Biochemist: A phenylalanine on a helix near the C terminus marks this site, with valines and charged side chains around it. It belongs to a MobA-like NTP transferase domain-containing protein, the target for a 68-residue minibinder.

The target sequence is: MKNSDYKVLITTSGTGSRLGDLTKNTNKVLVLINNKPIIYYLLKSYPIDVSVVITLGYLGSQVKEFLVKNFPKRKFEFAIVDNYEGPGSSLGYSLLQAKEHLQCPFIYQACDTIVVDPIPQPDHNWIGGYVADWPKSDLILDQYRTHTVNNGKIVILNEKGIKAFDSVHIGLDGIHDYQSFWKNLEDIYKADWLNSGLSEVHVLENMIKQGTDFQWMPFPVWLDTGNPSALEKTRNFLKAVEL

The starting binder is: DFLERYHKMSEEDRDKMGSAAMENADLAMRLAAIEDSGDGSPEARAEAASHRRRMAELKRELLRLKNQ

Co-folded model of the target and the binder:
């Protein structure tokens, strides 16, 4: 697959309220880890000539201005999210604002999800999953959705709190069948638009129920930046490898 | 740049570095939690010492991988 045949979608439109004062005046994607913003670490996974679609909502002008100034050689497309915290807002709503930019295969990446291993191209459907030595992990597993895998395919996206699983869902997915993705997202939003919890997971679930195969893509390193404890652990990882 | 060096490593060496750094980060969080709790029991002190010894091993492994 050529780098011009796909795009990356990074959703930055949310308020980042779980990060407290860190996001009071700063979009979460610009929060610094070891003197570099989170967006720096996300973009390092992708070739410079791959187009990156950014959803802009909370402090969106701050994000756009930063990206244009600091990554002038990268190709950005910006999708404005006019409702990121009122009734009808959700990750699902924010994704819909990017639909016109993503009439091609794409990689979806939550902006609070950093990985360090190579990310596959979306030349097939895949779902990223974090796999750890669970007895040594400090992760509070009840807070995350997880995966049931059979013959290398994701067969169930488990609800939070399920104890028997193969990997943790990290919000990093390869979407080859983008037409099905957008059709399912539109139908789900139309049916349940007031549900602030609508996310890409609900779209993936419907696609799986309709017979779409999603290859399991395990990641042995997942650097979460979505809450203060996770952010501190990510800082510790990066300090250890950068020294 | 760490990420540039990391992406040039063999898959085996990336797995070793990633695994060691994740375990070190997990232990750092566990150690901080013990210290913040103020639990001075012999059991808490032994756990903290065990974490510190393992972290020292992991840091030596990380340094070895960086210098090859």
């Amino acid at each position: 697959m050529k780098n011009s045949d796909y795009k990356v979608l990074i959703t930055t439109s949310g308020t980042g309220s779980r990060l407290g004062d860190l996001t009071k005046n700063t979009n979460k994607v610009l929060v610094l880890i070891n003197n570099k913003p989170i967006i720096y670490y996300l973009l390092k996974s992708y070739p410079i000539d791959v187009s990156v679609v950014i959803t802009l909502g909370y402090l969106g002008s701050q994000v756009k201005e930063f990206l244009v100034k600091n990554f002038p050689k990268r190709k950005f497309e910006f999708a404005i999210v006019d409702n990121y915290e009122g009734p009808g807002s959700s990750l699902g709503y924010s994704l819909l604002q990017a639909k016109e930019h993503l009439q091609c295969p794409f990689i979806y990446q939550a902006c609070d999800t950093i990985v360090v291993d190579p990310i596959p191209q979306p030349d097939h459907n895949w779902i990223g999953g974090y796999v750890a030595d669970w007895p040594k992990s400090d992760l509070i597993l009840d807070q995350y959705r997880t995966h049931t895998v059979n013959n290398g395919k994701i067969v169930i996206l488990n609800e939070k709190g399920i104890k028997a699983f193969d990997s943790v869902h990290i919000g990093l997915d390869g979407i080859h069948d983008y037409q099905s993705f957008w059709k399912n997202l539109e139908d789900i939003y139309k049916a349940d638009w007031l549900n602030s919890g609508l996310s890409e997971v609900h779209v993936l679930e419907n696609m799986i129920k309709q017979g779409t195969d999603f290859q399991w893509m395990p990641f042995p390193v997942w650097l979460d930046t979505g809450n203060p404890s996770a952010l501190e652990k990510t800082r510790n990882f990066l300090k250890a490898v950068e020294l | 740049d760490f990420l540039e060096r990391y992406h040039k490593m063999s898959e085996e060496d990336r797995d070793k570095m990633g695994s060691a750094a994740m375990e070190n980060a997990d232990l750092a969080m566990r150690l901080a939690a013990i210290e913040d709790s103020g639990d001075g029991s012999p059991e808490a002190r032994a756990e903290a010492a065990s974490h510190r010894r393992r972290m020292a091993e992991l840091k030596r492994e990380l340094l070895r991988l960086k210098n090859q």

How do they meet?

Structural biologist: That residue is the target's Phe237, and the binder's second helix lies across it. The first helix sits against target Lys44, Val116 and Asp117, while the third reaches target Ala240 and Leu243. All the structures and binding outcomes here are computed predictions, and none comes from an assay.

Biochemist: Binder Leu3, in the first helix, rests on target Lys44 and Val116. Is p.Leu3Ser predicted to strengthen or weaken binding?

Structural biologist: To weaken it greatly. The variant has no reliable pose, so its contacts are unknown. Serine is probably too short to cover the surface that leucine fills.

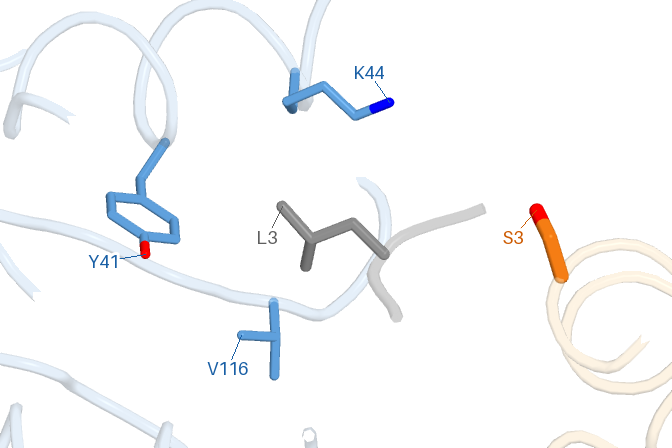
The p.Leu3Ser variant is laid onto the earlier pose, with the old side chain gray, the new one orange, and target Tyr41, Lys44 and Val116 blue. The close-ups each come from a single predicted structure, whose polar contacts are dashed; the text counts only contacts that most of the models share.

Biochemist: In the second helix, binder Met22 lies against target Val221 and Phe237, and binder Met29 against target Ser229, Glu232 and Lys233. Is p.Met22Arg/p.Met29Gln worth it?

Structural biologist: Probably not; binding is predicted to fall. No clear placement emerges. Putting arginine's charge on a hydrophobic patch may be costly, but either substitution could be responsible.

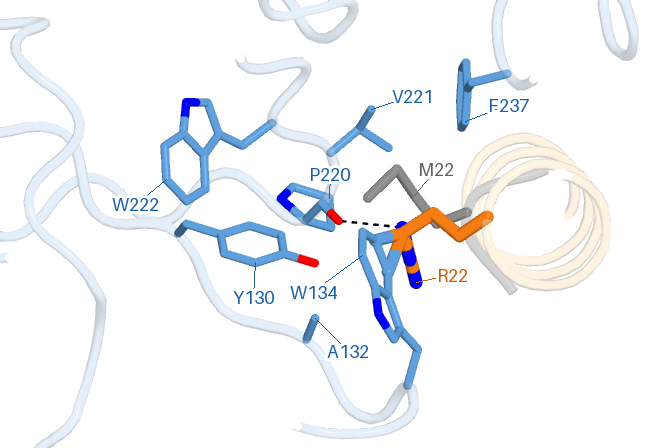
The p.Met22Arg substitution appears with target residues including Tyr130, Trp134, Val221 and Phe237.

Biochemist: Binder Glu4 grazes target Lys44, and binder Leu62, in the third helix, sits on target Ala240. Is it true that p.Glu4Tyr/p.Leu62Ile binds more poorly than the best design so far?

Structural biologist: Yes, predicted binding is weaker, and the pose is uncertain. Isoleucine branches close to the backbone and may fit less well, though its effect cannot be separated from the tyrosine's.

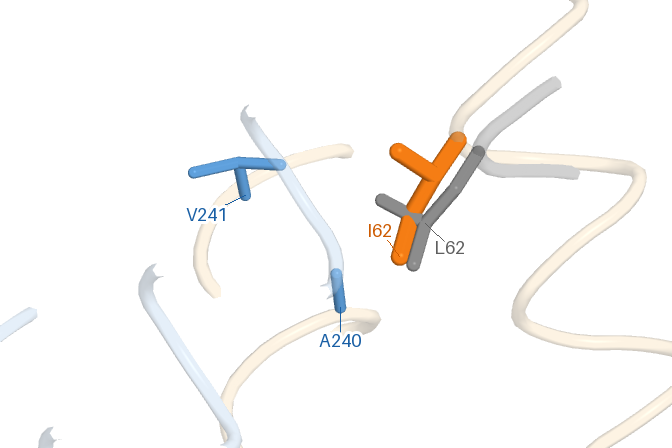
The p.Leu62Ile substitution is shown beside target Ala240 and Val241.

Biochemist: Binder Met17, in the second helix, only just reaches target Val241. Does p.Met17Phe compromise binding?

Structural biologist: Yes, it is predicted to. The ring does settle against target Val241, and binder Asp15 is no longer close to the like charge of target Asp117. Both sound favorable, so the contacts don't explain the loss.

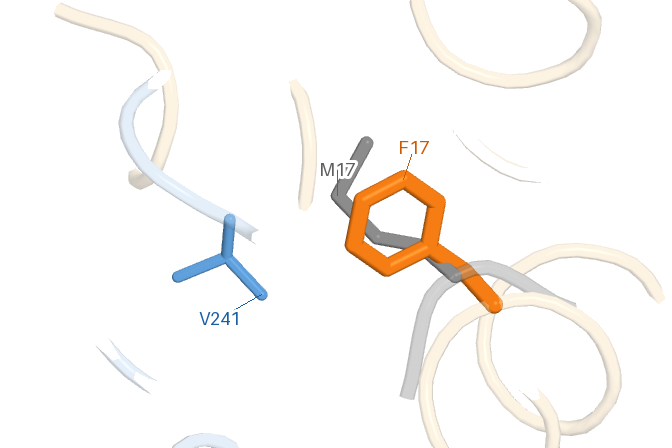
The p.Met17Phe substitution is shown beside target Val241.

Biochemist: Binder Gly18 skims target Val221 and Phe237, and binder Leu62 still meets target Ala240. Is p.Gly18Ala/p.Leu62Met worth pursuing?

Structural biologist: No, modelled binding is far worse, with no dependable pose. Even a methyl group may crowd the second helix where it passes close to the target, although the methionine could also contribute.

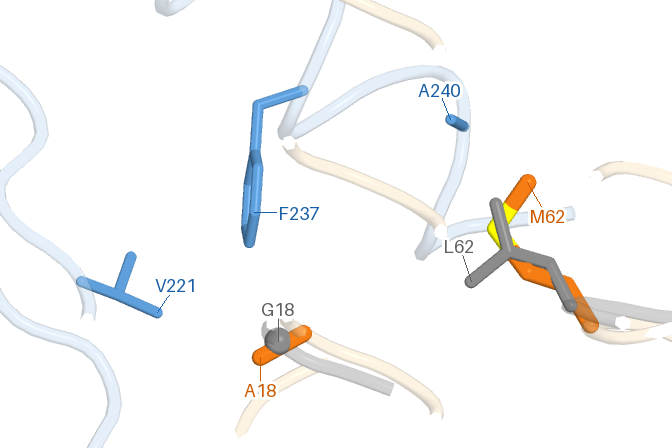
The p.Gly18Ala/p.Leu62Met substitutions appear with target Val221, Phe237 and Ala240.

Biochemist: Binder Tyr6 lies against target Val116 and Asp117 and hydrogen-bonds to that aspartate, while binder Met22 covers target Val221 and Phe237. Should p.Tyr6Asn/p.Met22Ile strengthen or weaken binding?

Structural biologist: It is predicted to weaken it. The binder adopts a different pose, with its Ile22 against target Gln62 and its Asn6 making no lasting contact. That suggests the original arrangement depends on at least one of the replaced side chains.

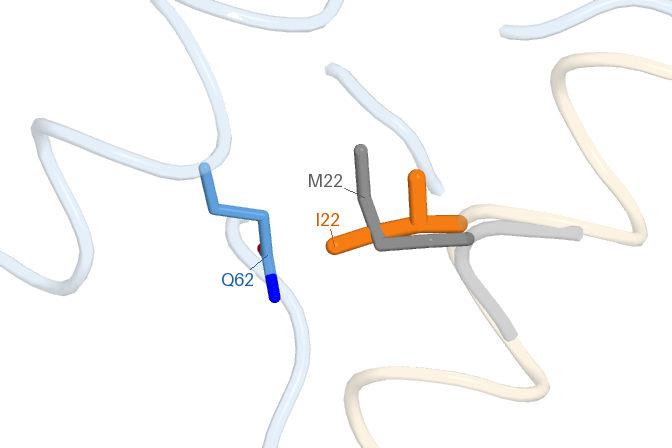
The p.Met22Ile substitution appears near target Gln62, with the old binder laid onto the new pose.

Biochemist: What about p.Tyr6Val alone, replacing that same ring on target Val116 and Asp117? Worth it?

Structural biologist: Probably not; a large fall in binding is predicted, and the binder cannot be placed with confidence. Valine is hydrophobic but lacks tyrosine's reach and hydroxyl, which likely matter here. The starting binder remains the best design so far.

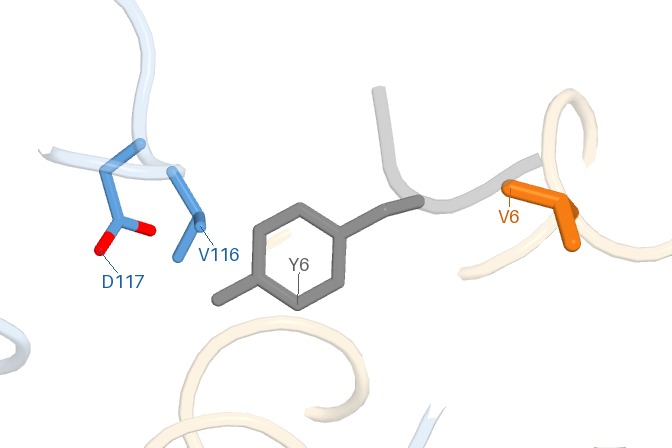
The p.Tyr6Val variant is laid onto the earlier pose beside target Val116 and Asp117.

Biochemist: Binder Ala21, in the second helix, presses on target Phe237. Would a colleague be right to expect poorer binding from p.Ala21Gly?

Structural biologist: No, it is predicted to bind more strongly. Glycine only brushes target Phe237 and Val241, while binder Leu63 gains contact with target Leu243. Glycine usually costs helix stability, but removing the methyl may let the helices settle better against the target. This substitution is carried forward.

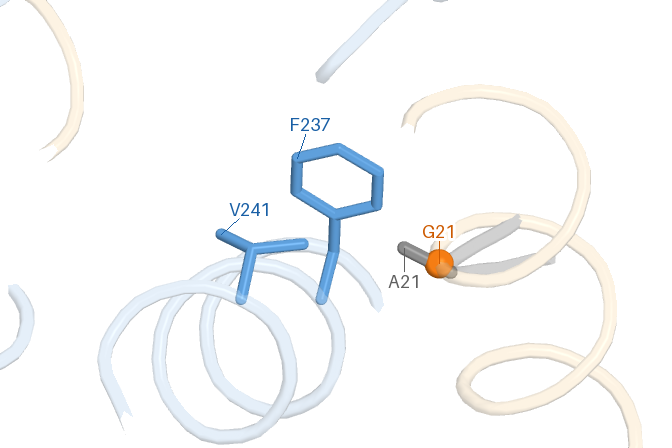
The p.Ala21Gly substitution is shown with target Phe237 and Val241.

Biochemist: On that background, binder Met17 still grazes target Val241, and binder Asp36, late in the second helix, has no stable target contact. Does p.Met17Phe/p.Asp36Arg compromise binding?

Structural biologist: No, it's a predicted improvement, and both are kept. Binder Phe17 rests on target Val241, and binder Arg36 just reaches target Glu232. Other contacts shift: binder Glu23 meets target Trp134, while salt bridges to target Lys44 and Lys233 disappear. Arginine may suit the nearby glutamate better than aspartate does. Since p.Met17Phe alone fares worse in the starting binder, the gain could reflect the arginine, a better fit for the ring alongside binder Gly21, or both.

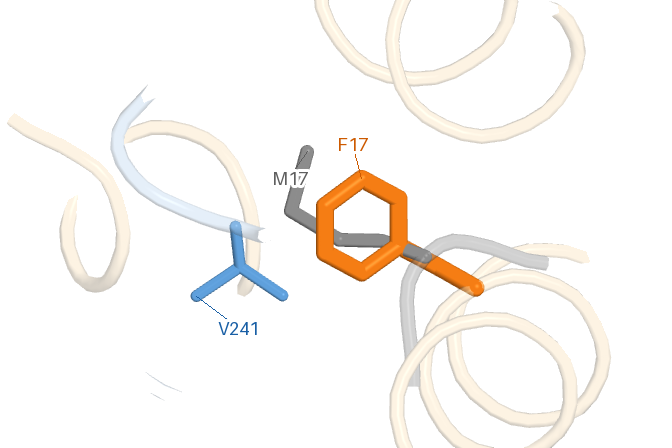
The p.Met17Phe substitution in this variant appears next to target Val241.

Biochemist: Binder Ala28, also in the second helix, sits against target Asn236. Is p.Ala28Ser worth pursuing?

Structural biologist: Not for binding, which is predicted to stay about the same. Serine touches that asparagine only lightly, while binder Asp26 regains its salt bridge to target Lys233 and binder Lys66 meets target Leu243. These shifts may offset one another. Alanine stays.

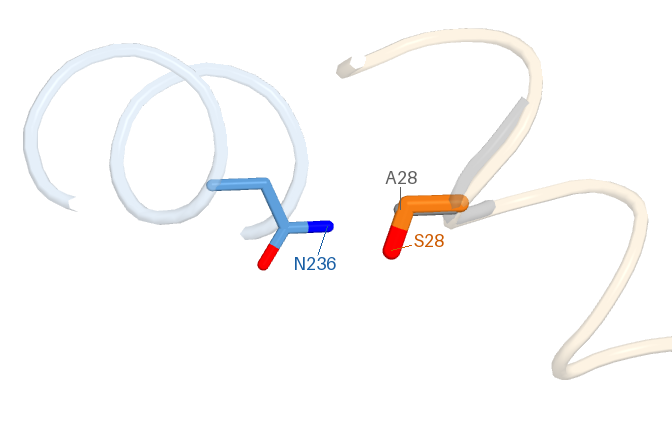
The p.Ala28Ser substitution is shown beside target Asn236.

Biochemist: Binder Leu3 contacts target Lys44 and Val116, and binder His7 hydrogen-bonds to that valine's backbone. Is p.Leu3Val/p.His7Phe predicted to strengthen or weaken binding?

Structural biologist: To weaken it sharply. Binder Val3 keeps target Lys44 but loses Val116, and binder Phe7 meets target Pro118 without the backbone hydrogen bond. Together they probably loosen the hold on this target loop.

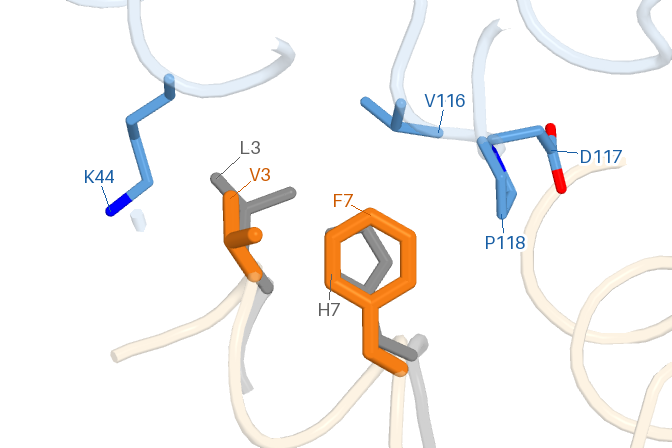
The p.Leu3Val/p.His7Phe substitutions appear with target Lys44, Val116, Asp117 and Pro118.

Biochemist: Take the same leucine and histidine, with their contacts to target Lys44 and Val116. Is p.Leu3Arg/p.His7Trp worth it?

Structural biologist: Probably, yes. A gain in binding is predicted, and both are carried forward. Binder Arg3 hydrogen-bonds to target Ser45 and to the backbone of target Tyr41 and Val115. Binder Trp7 lies on target Pro118 while preserving the bond to the backbone of target Val116. Unlike phenylalanine, tryptophan offers an NH donor along with its aromatic face, and arginine carries donors on a long stem. That chemistry plausibly helps, though the credit belongs to the pair.

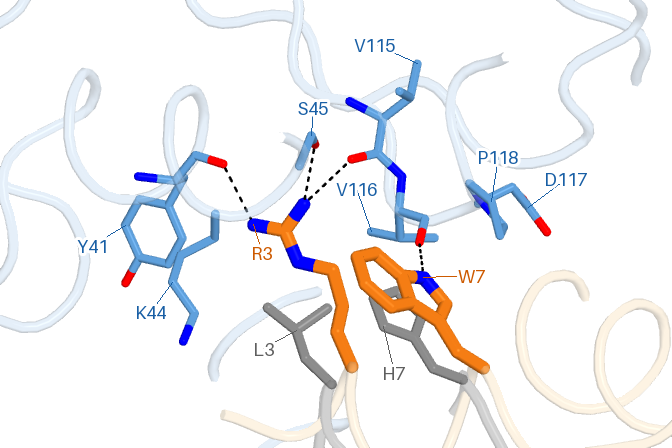
The p.Leu3Arg/p.His7Trp substitutions appear with target residues including Tyr41, Ser45, Val115, Val116 and Pro118.

Biochemist: Binder Ala25, in the second helix, nestles among target Lys233, Asn236 and Phe237. Is it true that p.Ala25Gln binds more poorly than the best design so far?

Structural biologist: Yes, far more poorly in the prediction, and no convincing pose remains. The space probably accommodates a methyl group but not glutamine's longer, polar side chain.

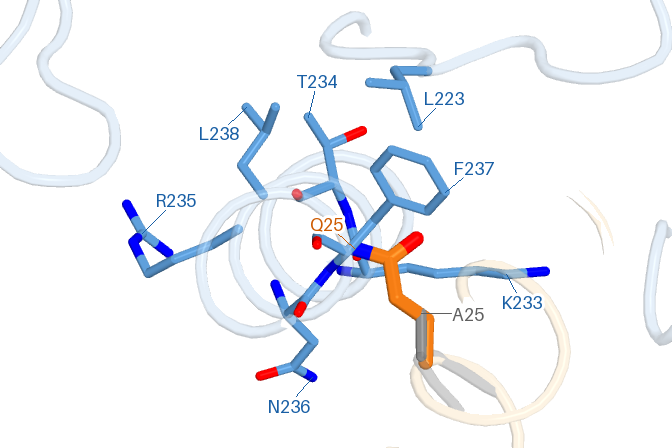
The p.Ala25Gln variant is laid onto the earlier pose among target residues including Lys233, Asn236 and Phe237.

Biochemist: Binder Arg5, in the first helix, makes no persistent contact with the target. Does p.Arg5Phe compromise binding?

Structural biologist: No, computed binding improves, and the substitution is kept. The ring itself only skims target Val241 and Leu243, but binder Phe17, Leu62 and Lys66 all gain packing against that leucine. It may help organize a hydrophobic cluster around the target's C terminus, outweighing a lost hydrogen bond from binder Lys66 to the backbone of target Val241.

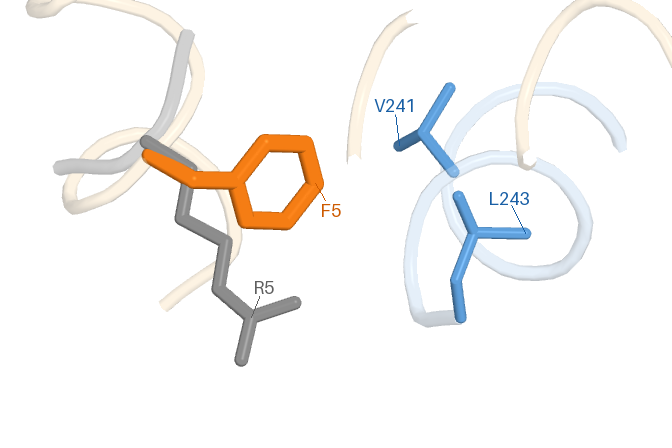
The p.Arg5Phe substitution is shown with target Val241 and Leu243.

Biochemist: Binder Arg3 bonds to target Tyr41, Ser45 and Val115 and lies along Lys44 and Val116. Binder Met29 rests on target Glu232 and Lys233. Is p.Arg3Leu/p.Met29Glu worth pursuing?

Structural biologist: No, predicted binding is much worse. Leucine retains the packing but cannot make arginine's hydrogen bonds. Binder Glu29 keeps target Lys233 but loses Glu232, perhaps through charge repulsion. Either loss could account for the drop.

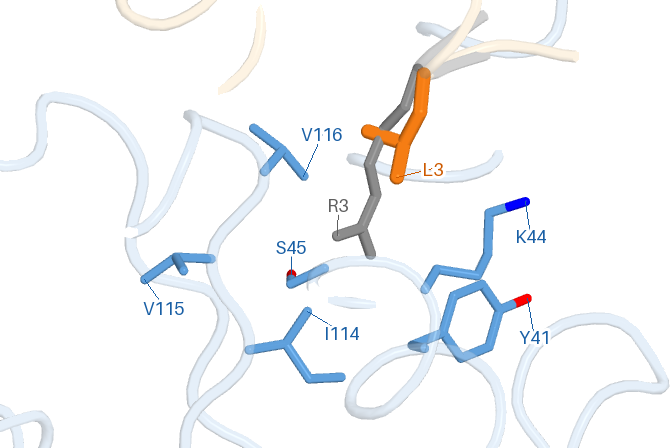
The p.Arg3Leu substitution appears with target residues including Tyr41, Lys44, Ser45, Val115 and Val116.

Biochemist: Binder Tyr6 still covers target Val116 and Asp117 and bonds to the aspartate. Is p.Tyr6Ala expected to strengthen or weaken binding?

Structural biologist: It is expected to weaken it. Alanine scarcely reaches target Val116, the hydrogen bond is gone, and binder Phe17 and Leu62 lose their packing against target Leu243. As with asparagine and valine, a shorter side chain seems unable to stand in for tyrosine.

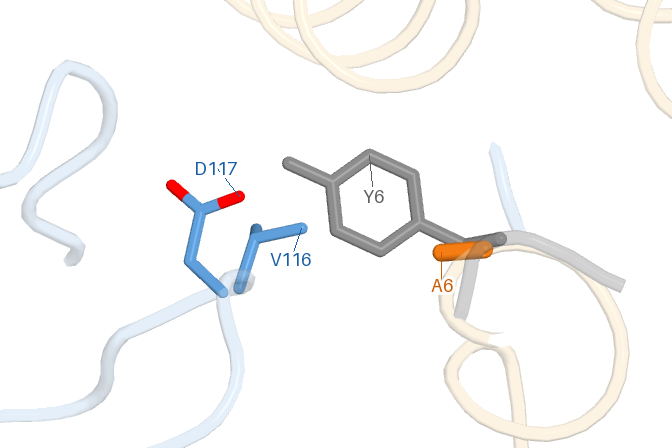
The p.Tyr6Ala substitution is shown beside target Val116 and Asp117.

Biochemist: Which design comes out best overall?

Structural biologist: The one carrying p.Leu3Arg/p.Arg5Phe/p.His7Trp/p.Met17Phe/p.Ala21Gly/p.Asp36Arg. It is predicted to bind far better than the starting binder, with a confidently modelled interface.

Its sequence is: DFREFYWKMSEEDRDKFGSAGMENADLAMRLAAIERSGDGSPEARAEAASHRRRMAELKRELLRLKNQ

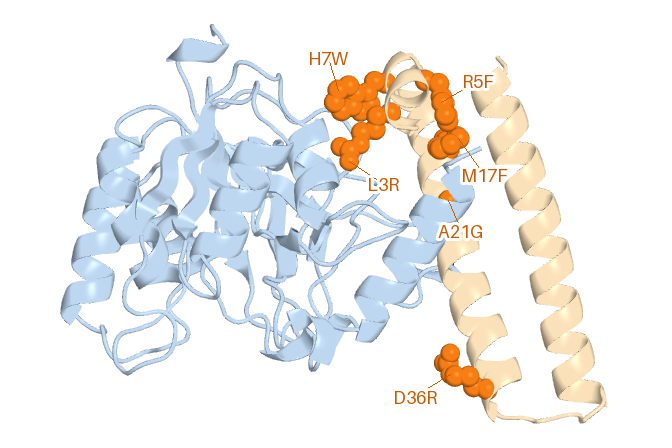
The whole final complex shows the target in pale blue and the binder in pale orange, with side chains that differ from the start as orange spheres.

Biochemist: So what does this target want from a binder?

Structural biologist: In the first helix, the predictions favor large side chains that both pack and hydrogen-bond. Binder Arg3 reaches target Ser45 and nearby backbone, binder Tyr6 engages target Asp117, and binder Trp7 spans target Val116 and Pro118. Binder Arg14 adds a salt bridge to that aspartate from the second helix.

Over target Phe237, they favor small residues: binder Gly21, Ala25 and possibly Gly18. Binder position 28 tolerates alanine or serine. The binder's methionines at 22 and 29 look worth keeping, and its Arg36 may help, though that evidence comes only from paired substitutions. Around target Ala240, Val241 and Leu243, they favor a hydrophobic group of binder Phe5, Phe17, Leu62 and Leu63, with Phe17 favored only in combination.

They argue against shortening binder positions 3 or 6 and against crowding position 25. More tentatively, they disfavor losing the hydrogen-bond donor at binder position 7, or placing a positive charge at 22 or a negative one at 29.